# An antibody Fv against a Rhodopirellula baltica polysaccharide export protein

This site poses a problem of mixed chemistry: small hydrophobic side chains lie among charged groups and exposed backbone, so a binder has to cover the former without leaving the latter short of partners. The target is a polysaccharide export protein N-terminal domain-containing protein from Rhodopirellula baltica, and the sequence may represent just one domain.

Target sequence: MQPDDVLLVESSTDPDSINRRATVLADGVITLPAVGNMPVSGKSLPAVDQALTKAYQKSHANPGIQVYRADVSAPHDW

Starting Fv: VH: EVQLVQSGPELKKPGASVKVSCKASGYTSTDAYTNWVRQAPGQGLEWMGWIDVGTGETTYADDFKGRFVFSLDTSVSTAYLQISSLKAEDTAVYYCERVSTEVNWGQGTLVTVSS VL: DIQVTQSPSSLSASVGDRVTITCITSTDDDPHINWYQQKPGKVPKLLISGVTNLLPGVPSRFSGSGSGTDFTLTISSLQPEDVATYYCLQWHEGLATFGQGTKVEIK

Predicted starting complex, target first:
């Protein structure tokens, strides 16, 4: 992931609170509800998914996190 | 280009309050956050916390939970830092740093707390 | 409690020297180090994000490296305009922590 990349963050269990399109900011973080600033520069999508799952587990027993890169993959259907 | 202009220097007595403003101008987006950073005279940088420009969510470093409050007035593109119950040790330059697709710094606001 | 320790606290070097500044973190789960430059009397400036990524306009003589708990800012050939205090910053679990800074001077 690099600055200006767009991530799609989805939760299967709490989509209304968690689902977000997040831009990788100039300092390499994305900003997400509740968990705040998450550094993602230089990480793979699986590594970001794992980090977000861990972070959201502080408030959600099973957050059901999936992470996609919007600007490299075909547009997400939602 | 985004520019950040902070309010002018403040001279306060212990126990008073102060509110520092940080106004963004130029093209701005809500996909951004603002850090507050303190630098006591002759000392290093100290991260105080941040506020999400889009949601107003705040996070504070442990040493800044309590007397320090971040807020926004999005109608005038301005972030605020309020410090209550001022102590002499609060004497410092306070910076706002806005992080979006670029990084911008305010010029700093000197707050001096003296009897 | 996250601790970030820089070394050295200060250094003095000649123009053209290779300068290395080290940042040690108290956590080893994921390298999230940013580097800042503060020239005398100026506001800080972000140089490097995500351990290695130079921001636009930053001279290529600046580089970042490291992993685990041990991170390095390198200036390959020190220039007069590089006189500044350099800070590392770590993001960890939604919080950030600055190192204490390294003052770089020209001899």
């Amino acid at each position: 992931m690099q600055p200006d990349d767009v991530l799609l963050v989805e939760s299967s269990t709490d989509p209304d609170s968690i689902n977000r399109r997040a831009t990788v900011l100039a300092d390499g973080v994305i900003t997400l509800p509740a968990v705040g600033n998450m550094p993602v520069s230089g990480k793979s999508l699986p590594a970001v998914d794992q980090a977000l799952t861990k972070a959201y587990q502080k408030s959600h027993a099973n957050p059901g996190i999936q992470v996609y890169r919007a600007d490299v993959s075909a547009p997400h259907d939602w | 280009e985004v520019q950040l202009v902070q309010s002018g220097p403040e001279l306060k007595k212990p126990g008073a309050s102060v509110k520092v403003s940080c106004k963004a101008s130029g093209y701005t987006s809500t996909d951004a956050y603002t850090n507050w950073v303190r630098q006591a005279p002759g000392q290093g940088l100290e991260w105080m916390g941040w506020i999400d420009v889009g949601t107003g969510e705040t996070t504070y470093a442990d040493d800044f939970k309590g007397r320090f409050v971040f807020s926004l007035d999005t109608s005038v593109s301005t972030a605020y830092l309020q410090i209550s119950s001022l102590k002499a040790e609060d004497t410092a330059v306070y910076y706002c740093e806005r992080v979006s697709t670029e990084v911008n710094w305010g010029q700093g606001t000197l707050v001096t707390v003296s009897s | 409690d996250i601790q970030v320790t820089q070394s050295p606290s200060s250094l003095s070097a000649s123009v053209g020297d290779r300068v290395t500044i080290t940042c040690i973190t108290s956590t080893d789960d994921d390298p999230h180090i940013n580097w800042y430059q503060q020239k005398p009397g100026k506001v800080p400036k972000l140089l490097i994000s995500g351990v290695t990524n130079l921001l636009p306009g930053v001279p290529s003589r600046f580089s970042g490296s490291g992993s685990g708990t041990d991170f390095t800012l390198t200036i390959s050939s020190l220039q007069p305009e590089d006189v500044a205090t350099y800070y590392c910053l770590q993001w960890h679990e939604g919080l950030a922590t600055f190192g204490q800074g390294t003052k770089v001077e020209i001899k």

Binder residues are marked heavy or light, and numbering runs sequentially along each chain rather than by an antibody scheme. All structures and binding outcomes here are computed, not measured. Each round starts from the baseline, the best design so far.

## Around target L25, A26 and D27

Round 1 makes the changes heavy V99I and light N53R. Heavy V99, in CDR-H3, rests against target L25 and D27, while light N53, in CDR-L2, grazes target Q2 and S41. Against the starting design, the variant is predicted to bind tighter, and it becomes the baseline. Heavy I99 keeps the same partners, and light R53 reaches target P3. An extra methyl group may improve the fit, or the long arginine may extend the interface.

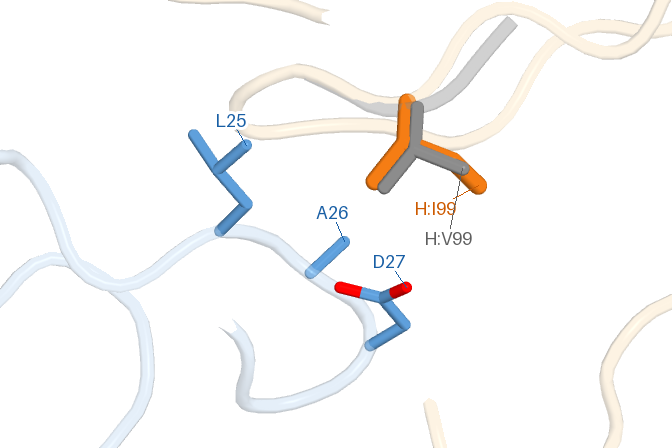
Heavy V99I beside target L25, A26 and D27, with the old side chain gray, the new one orange and target residues blue. The close-ups each come from a single predicted structure, whose polar contacts are dashed; the text follows the consensus of the predictions, so the two can differ.

Round 2 pairs heavy S100I with light D30M. Heavy S100 shares a backbone hydrogen bond with target A26, and light D30, in CDR-L1, forms a salt bridge with target K43. The pair weakens modelled binding and is dropped. The backbone bond survives, but light M30 merely leans on target K43, so the lost charge pairing is the likeliest cost.

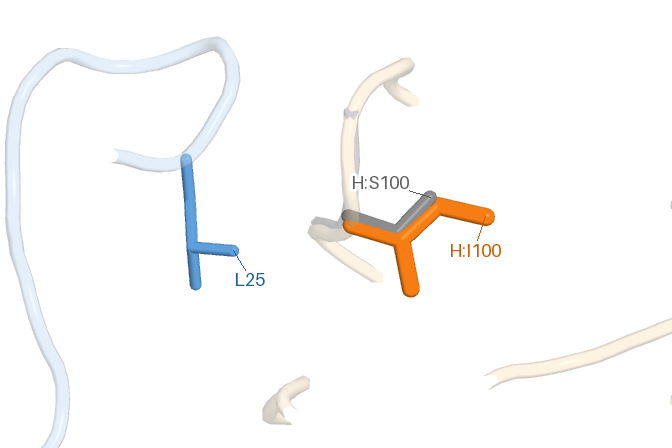
Heavy S100I beside target L25.

Round 3 combines heavy Y33T, I99V and T101V. Heavy Y33, in CDR-H1, contacts target L25, D27, T31 and N37 and hydrogen-bonds to that aspartate. Heavy I99 lies against target L25 and D27, and heavy T101 skims target D4, T23, L25 and A26. With these changes in place, the binder is predicted to bind far worse, and the baseline stays. No reliable pose emerges, though threonine is probably too small to replace the tyrosine ring.

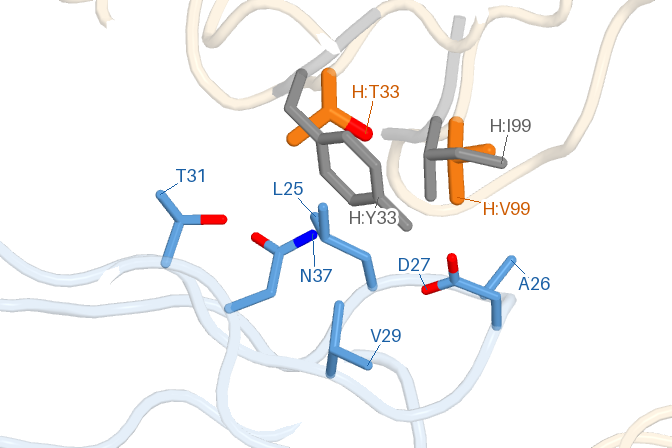
Heavy Y33T and I99V among target L25, D27, V29, T31 and N37.

Round 4 tries heavy I99V with heavy T101Y, altering the isoleucine on target L25 and D27 and the threonine loosely near target T23. Predicted binding falls far below the baseline, so neither is kept. Heavy V99 retains its partners and heavy Y101 meets target T23, but heavy D31 loses its hydrogen bond to that threonine's backbone, and heavy Y33 leaves target T31. The new ring may be crowding CDR-H1 out of position.

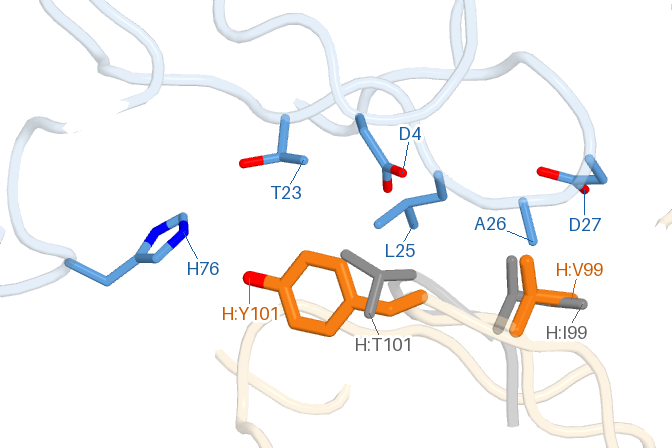
Heavy I99V and T101Y with target D4, T23, L25, A26 and D27.

Round 5 introduces heavy T55S and V103M. Heavy T55, in CDR-H2, only brushes target R20, as heavy V103 does target A26. The combination is computed to be unfavorable for binding and is set aside. Heavy S55 has no stable contact, heavy M103 presses on target D27, and heavy D52 replaces heavy Y33 in packing against target T31. Perhaps methionine covers the aspartate without offering it a polar partner.

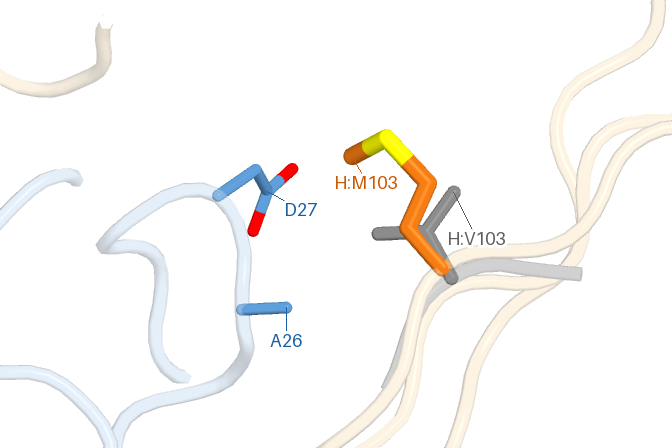
Heavy V103M next to target A26 and D27.

## The strand face and its neighbouring loops

Round 6 makes heavy Y33F and T101P. The tyrosine spans target L25, T31 and N37 and bonds to target D27, while the threonine makes only glancing contacts. Given these changes, the model expects greatly diminished binding, and the baseline holds. The variant cannot be placed with confidence. Loss of the hydroxyl could be responsible, as could a proline distorting CDR-H3.

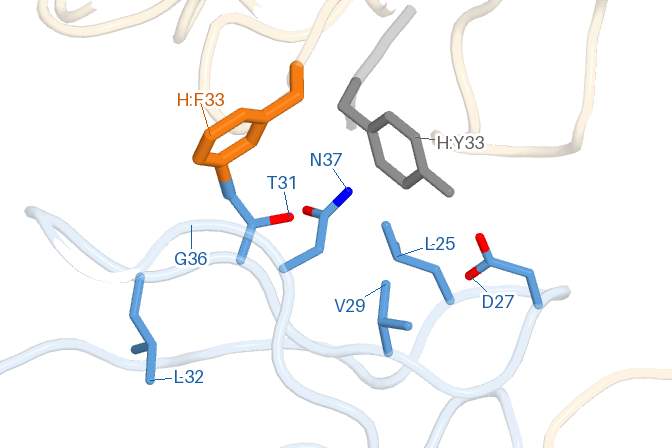
Heavy Y33F amid target L25, D27, V29, T31 and N37.

Round 7 brings together heavy D31S, heavy Y33W and light S49T. Heavy D31 hydrogen-bonds to the side chain and backbone of target T23, heavy Y33 bonds to target D27, and framework residue light S49 sits against that same aspartate. Compared with the baseline, the variant is predicted to bind much more weakly and is discarded. Without a dependable pose the cause is uncertain, but the changes shorten one hydrogen-bonding group and add bulk on two sides of target D27.

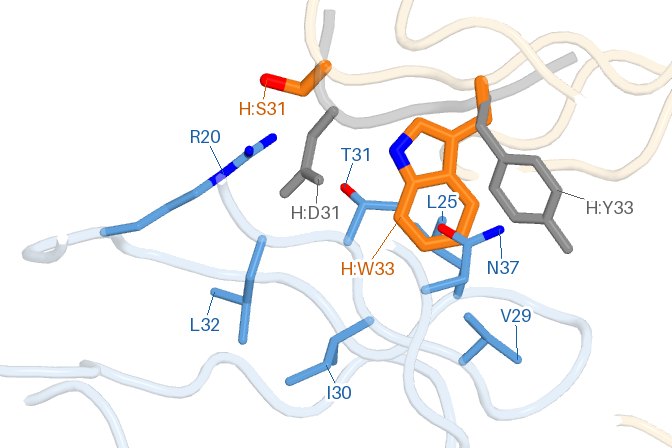
Heavy Y33W and D31S, laid onto the earlier design's pose, near target R20, L25, V29, T31 and N37.

Round 8 couples heavy I99V with light G94T. The isoleucine touches target L25 and D27, and the glycine, in CDR-L3, just reaches target N37. The changes weaken predicted binding and are not carried forward. Heavy V99 keeps both partners, and light T94 only grazes target V35, N37 and M38. The contacts explain little, although a looser fit from valine or lost glycine flexibility could contribute.

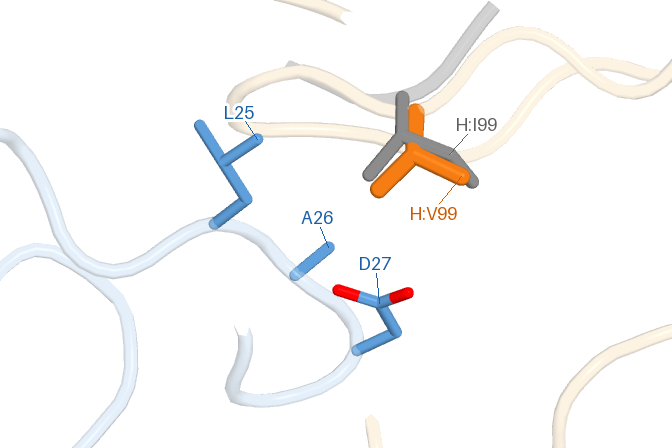
Heavy I99V against target L25, A26 and D27.

Round 9 tests heavy Y33R and D52T. The tyrosine covers target L25, D27, T31 and N37, while heavy D52 forms a salt bridge with target R20 and a hydrogen bond with target T31. With both in place, the binder is expected to bind worse, leaving the baseline unchanged. Heavy R33 pairs with the charge of target D27, touches target V29 and bonds to target T31, which heavy T52 hardly reaches. The new salt bridge apparently does not repay the loss of the ring and the aspartate's interactions.

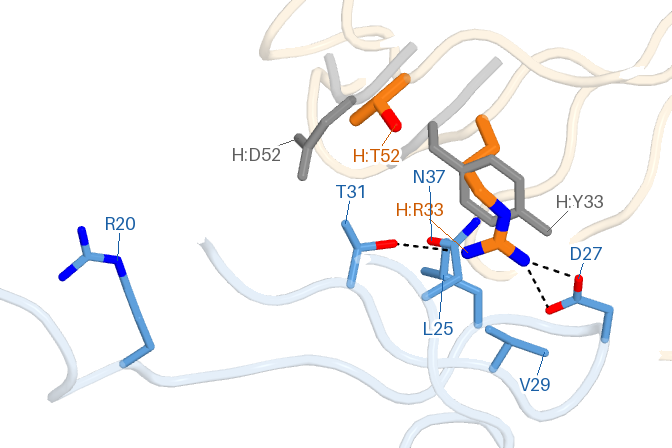
Heavy Y33R and D52T with target R20, D27, V29 and T31.

Round 10 joins heavy S100Y to light N34H. The serine bonds to target A26 backbone to backbone, and light N34, in CDR-L1, lightly touches target D27. The variant's modelled binding underperforms the baseline, and it is dropped. Heavy Y100 keeps the backbone bond and adds target T23, while light H34 remains marginal. Contacts shift elsewhere, with light L46 leaving target D27 and light W91 leaving target V29, which suggests that the larger residues unsettle the fit.

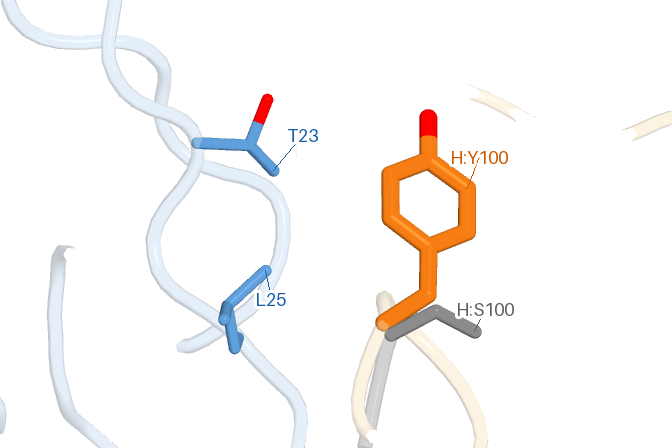
Heavy S100Y near target T23 and L25.

Round 11 makes light N34D and R53S. The asparagine borders target D27, and the arginine lies against target P3. This pair is predicted to be strongly unfavorable for binding and is rejected. No trustworthy pose results. Repulsion is a reasonable guess, since a carboxylate arrives beside target D27 just as a positive charge is removed.

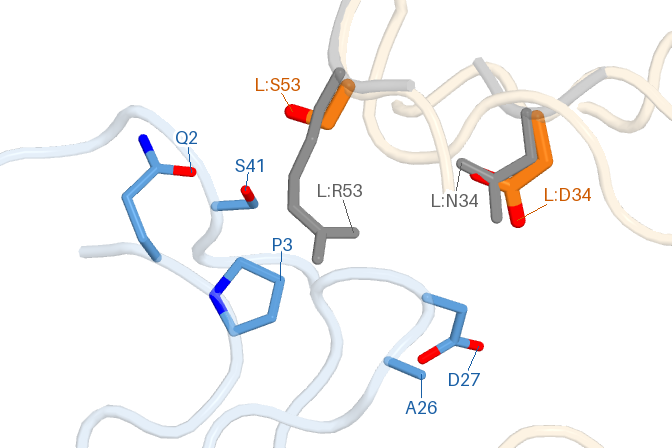
Light R53S and N34D, laid onto the earlier design's pose, with target Q2, P3, D27 and S41.

## The flanks at target T23, T31 and P39

Round 12 tries heavy D52N and T55D. Heavy D52 holds a salt bridge to target R20 and a hydrogen bond to target T31, and heavy T55 brushes the same arginine. Given this pair, the model expects improved binding, and the variant becomes the baseline. Heavy N52 keeps the hydrogen bond without the salt bridge, and heavy D55 settles against target P33. A neutral amide may be easier to bury, with the charge better tolerated farther along the loop.

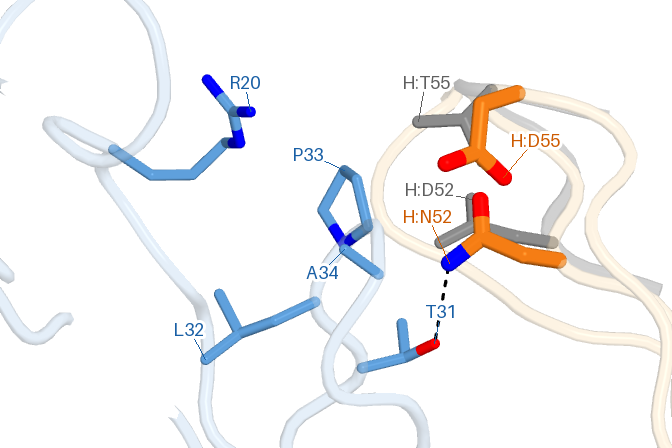
Heavy D52N and T55D beside target R20, T31 and P33.

Round 13 combines heavy D31E, heavy T58P and light H32F. Heavy D31 bonds to target T23, heavy T58 has no lasting contact, and light H32 lies on target G28 and P39 while bonding to the backbone of target D27. The variant is predicted to bind tighter than the baseline and replaces it. Heavy E31 preserves the hydrogen bonds and adds packing against target A22 and T23. Light F32 gives up the backbone bond but extends to target S41, and heavy P58 stays clear of the target. Broader packing on both flanks is a plausible cause, though no single change can be credited.

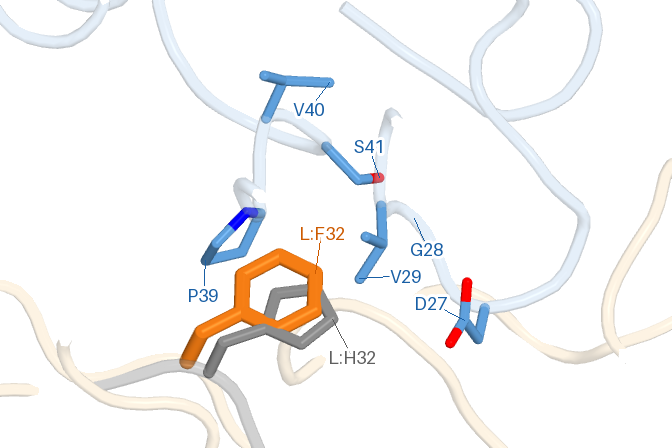
Light H32F with target D27, G28, P39 and S41.

Round 14 makes heavy Y33H and light L55M. The tyrosine now covers target L25, V29, T31 and N37 and bonds to target D27, while light L55 skims target A26. The changes sharply weaken computed binding and are not kept. Heavy H33 bonds to target D27 and T31 but packs only against target V29, and light M55 remains peripheral. The smaller ring probably covers too little surface, despite its polar contacts.

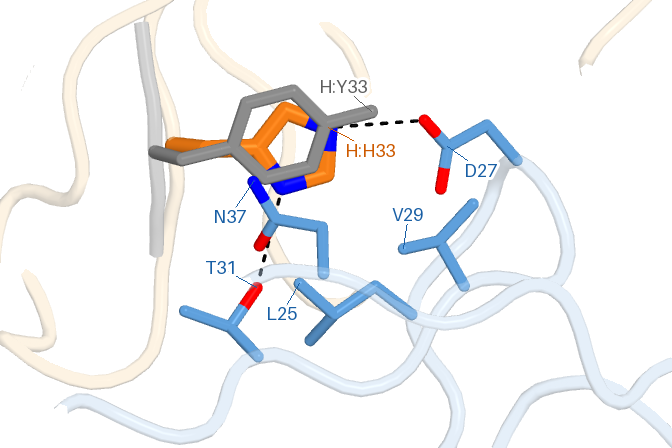
Heavy Y33H among target L25, D27, V29, T31 and N37.

Round 15 pairs heavy E31S with light F32W. The glutamate contacts target A22 and bonds to target T23, and the phenylalanine covers target G28, P39 and S41. With these in place, the binder is expected to bind far worse, so the baseline stands. Heavy S31 loses the hydrogen bonds and scarcely reaches the target. Light W32 keeps its partners, but light L46 and W91 lose contact with target D27 and V29 respectively. The missing bonds are a likely cost, and tryptophan's bulk may add to it.

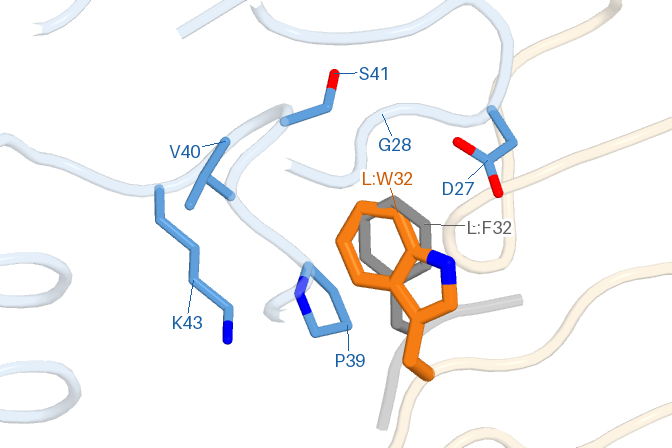
Light F32W with target G28, P39, S41 and K43.

## The whole interface

The best design comes from round 13 and carries heavy D31E, D52N, T55D, T58P and V99I with light H32F and N53R. It is predicted to bind far better than the start, with a confidently modelled interface.

Final Fv: VH: EVQLVQSGPELKKPGASVKVSCKASGYTSTEAYTNWVRQAPGQGLEWMGWINVGDGEPTYADDFKGRFVFSLDTSVSTAYLQISSLKAEDTAVYYCERISTEVNWGQGTLVTVSS VL: DIQVTQSPSSLSASVGDRVTITCITSTDDDPFINWYQQKPGKVPKLLISGVTRLLPGVPSRFSGSGSGTDFTLTISSLQPEDVATYYCLQWHEGLATFGQGTKVEIK

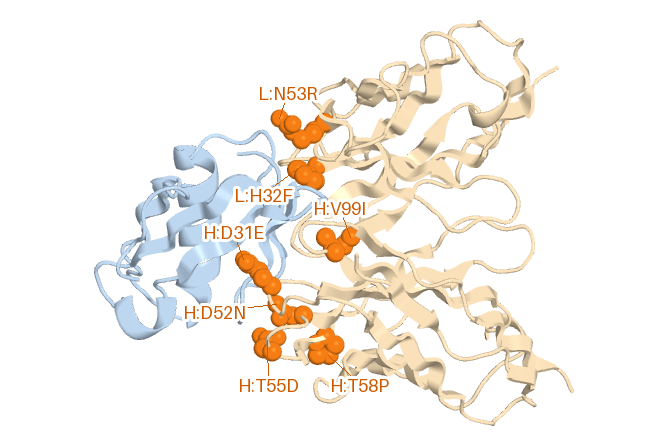
The final complex, with the target pale blue, the binder pale orange and side chains that differ from the start as orange spheres.

The predictions favor a binder that surrounds target D27 and covers the strand face beside it. Heavy Y33 supplies both a broad ring and a hydrogen bond, and every variant replacing it fares worse, although always alongside other changes. Aliphatic heavy I99 covers target L25, heavy S100 and light N34 bond to the backbone of target A26 and D27, and light L46 and S49 close around the aspartate. Heavy W50 and light W91 add aromatic surface at target N37.

On the flanks, the predictions favor a long hydrogen-bonding side chain at heavy 31 for target T23, and an amide at heavy 52 for target T31 together with aspartate at heavy 55. They also favor an acid at light 30 for target K43, phenylalanine at light 32 over target P39, and arginine at light 53 by target Q2 and P3. With the caution that no change is tested alone, they argue against serine at heavy 31, extra bulk at heavy 100, 101 or 103, and a new negative charge beside target D27.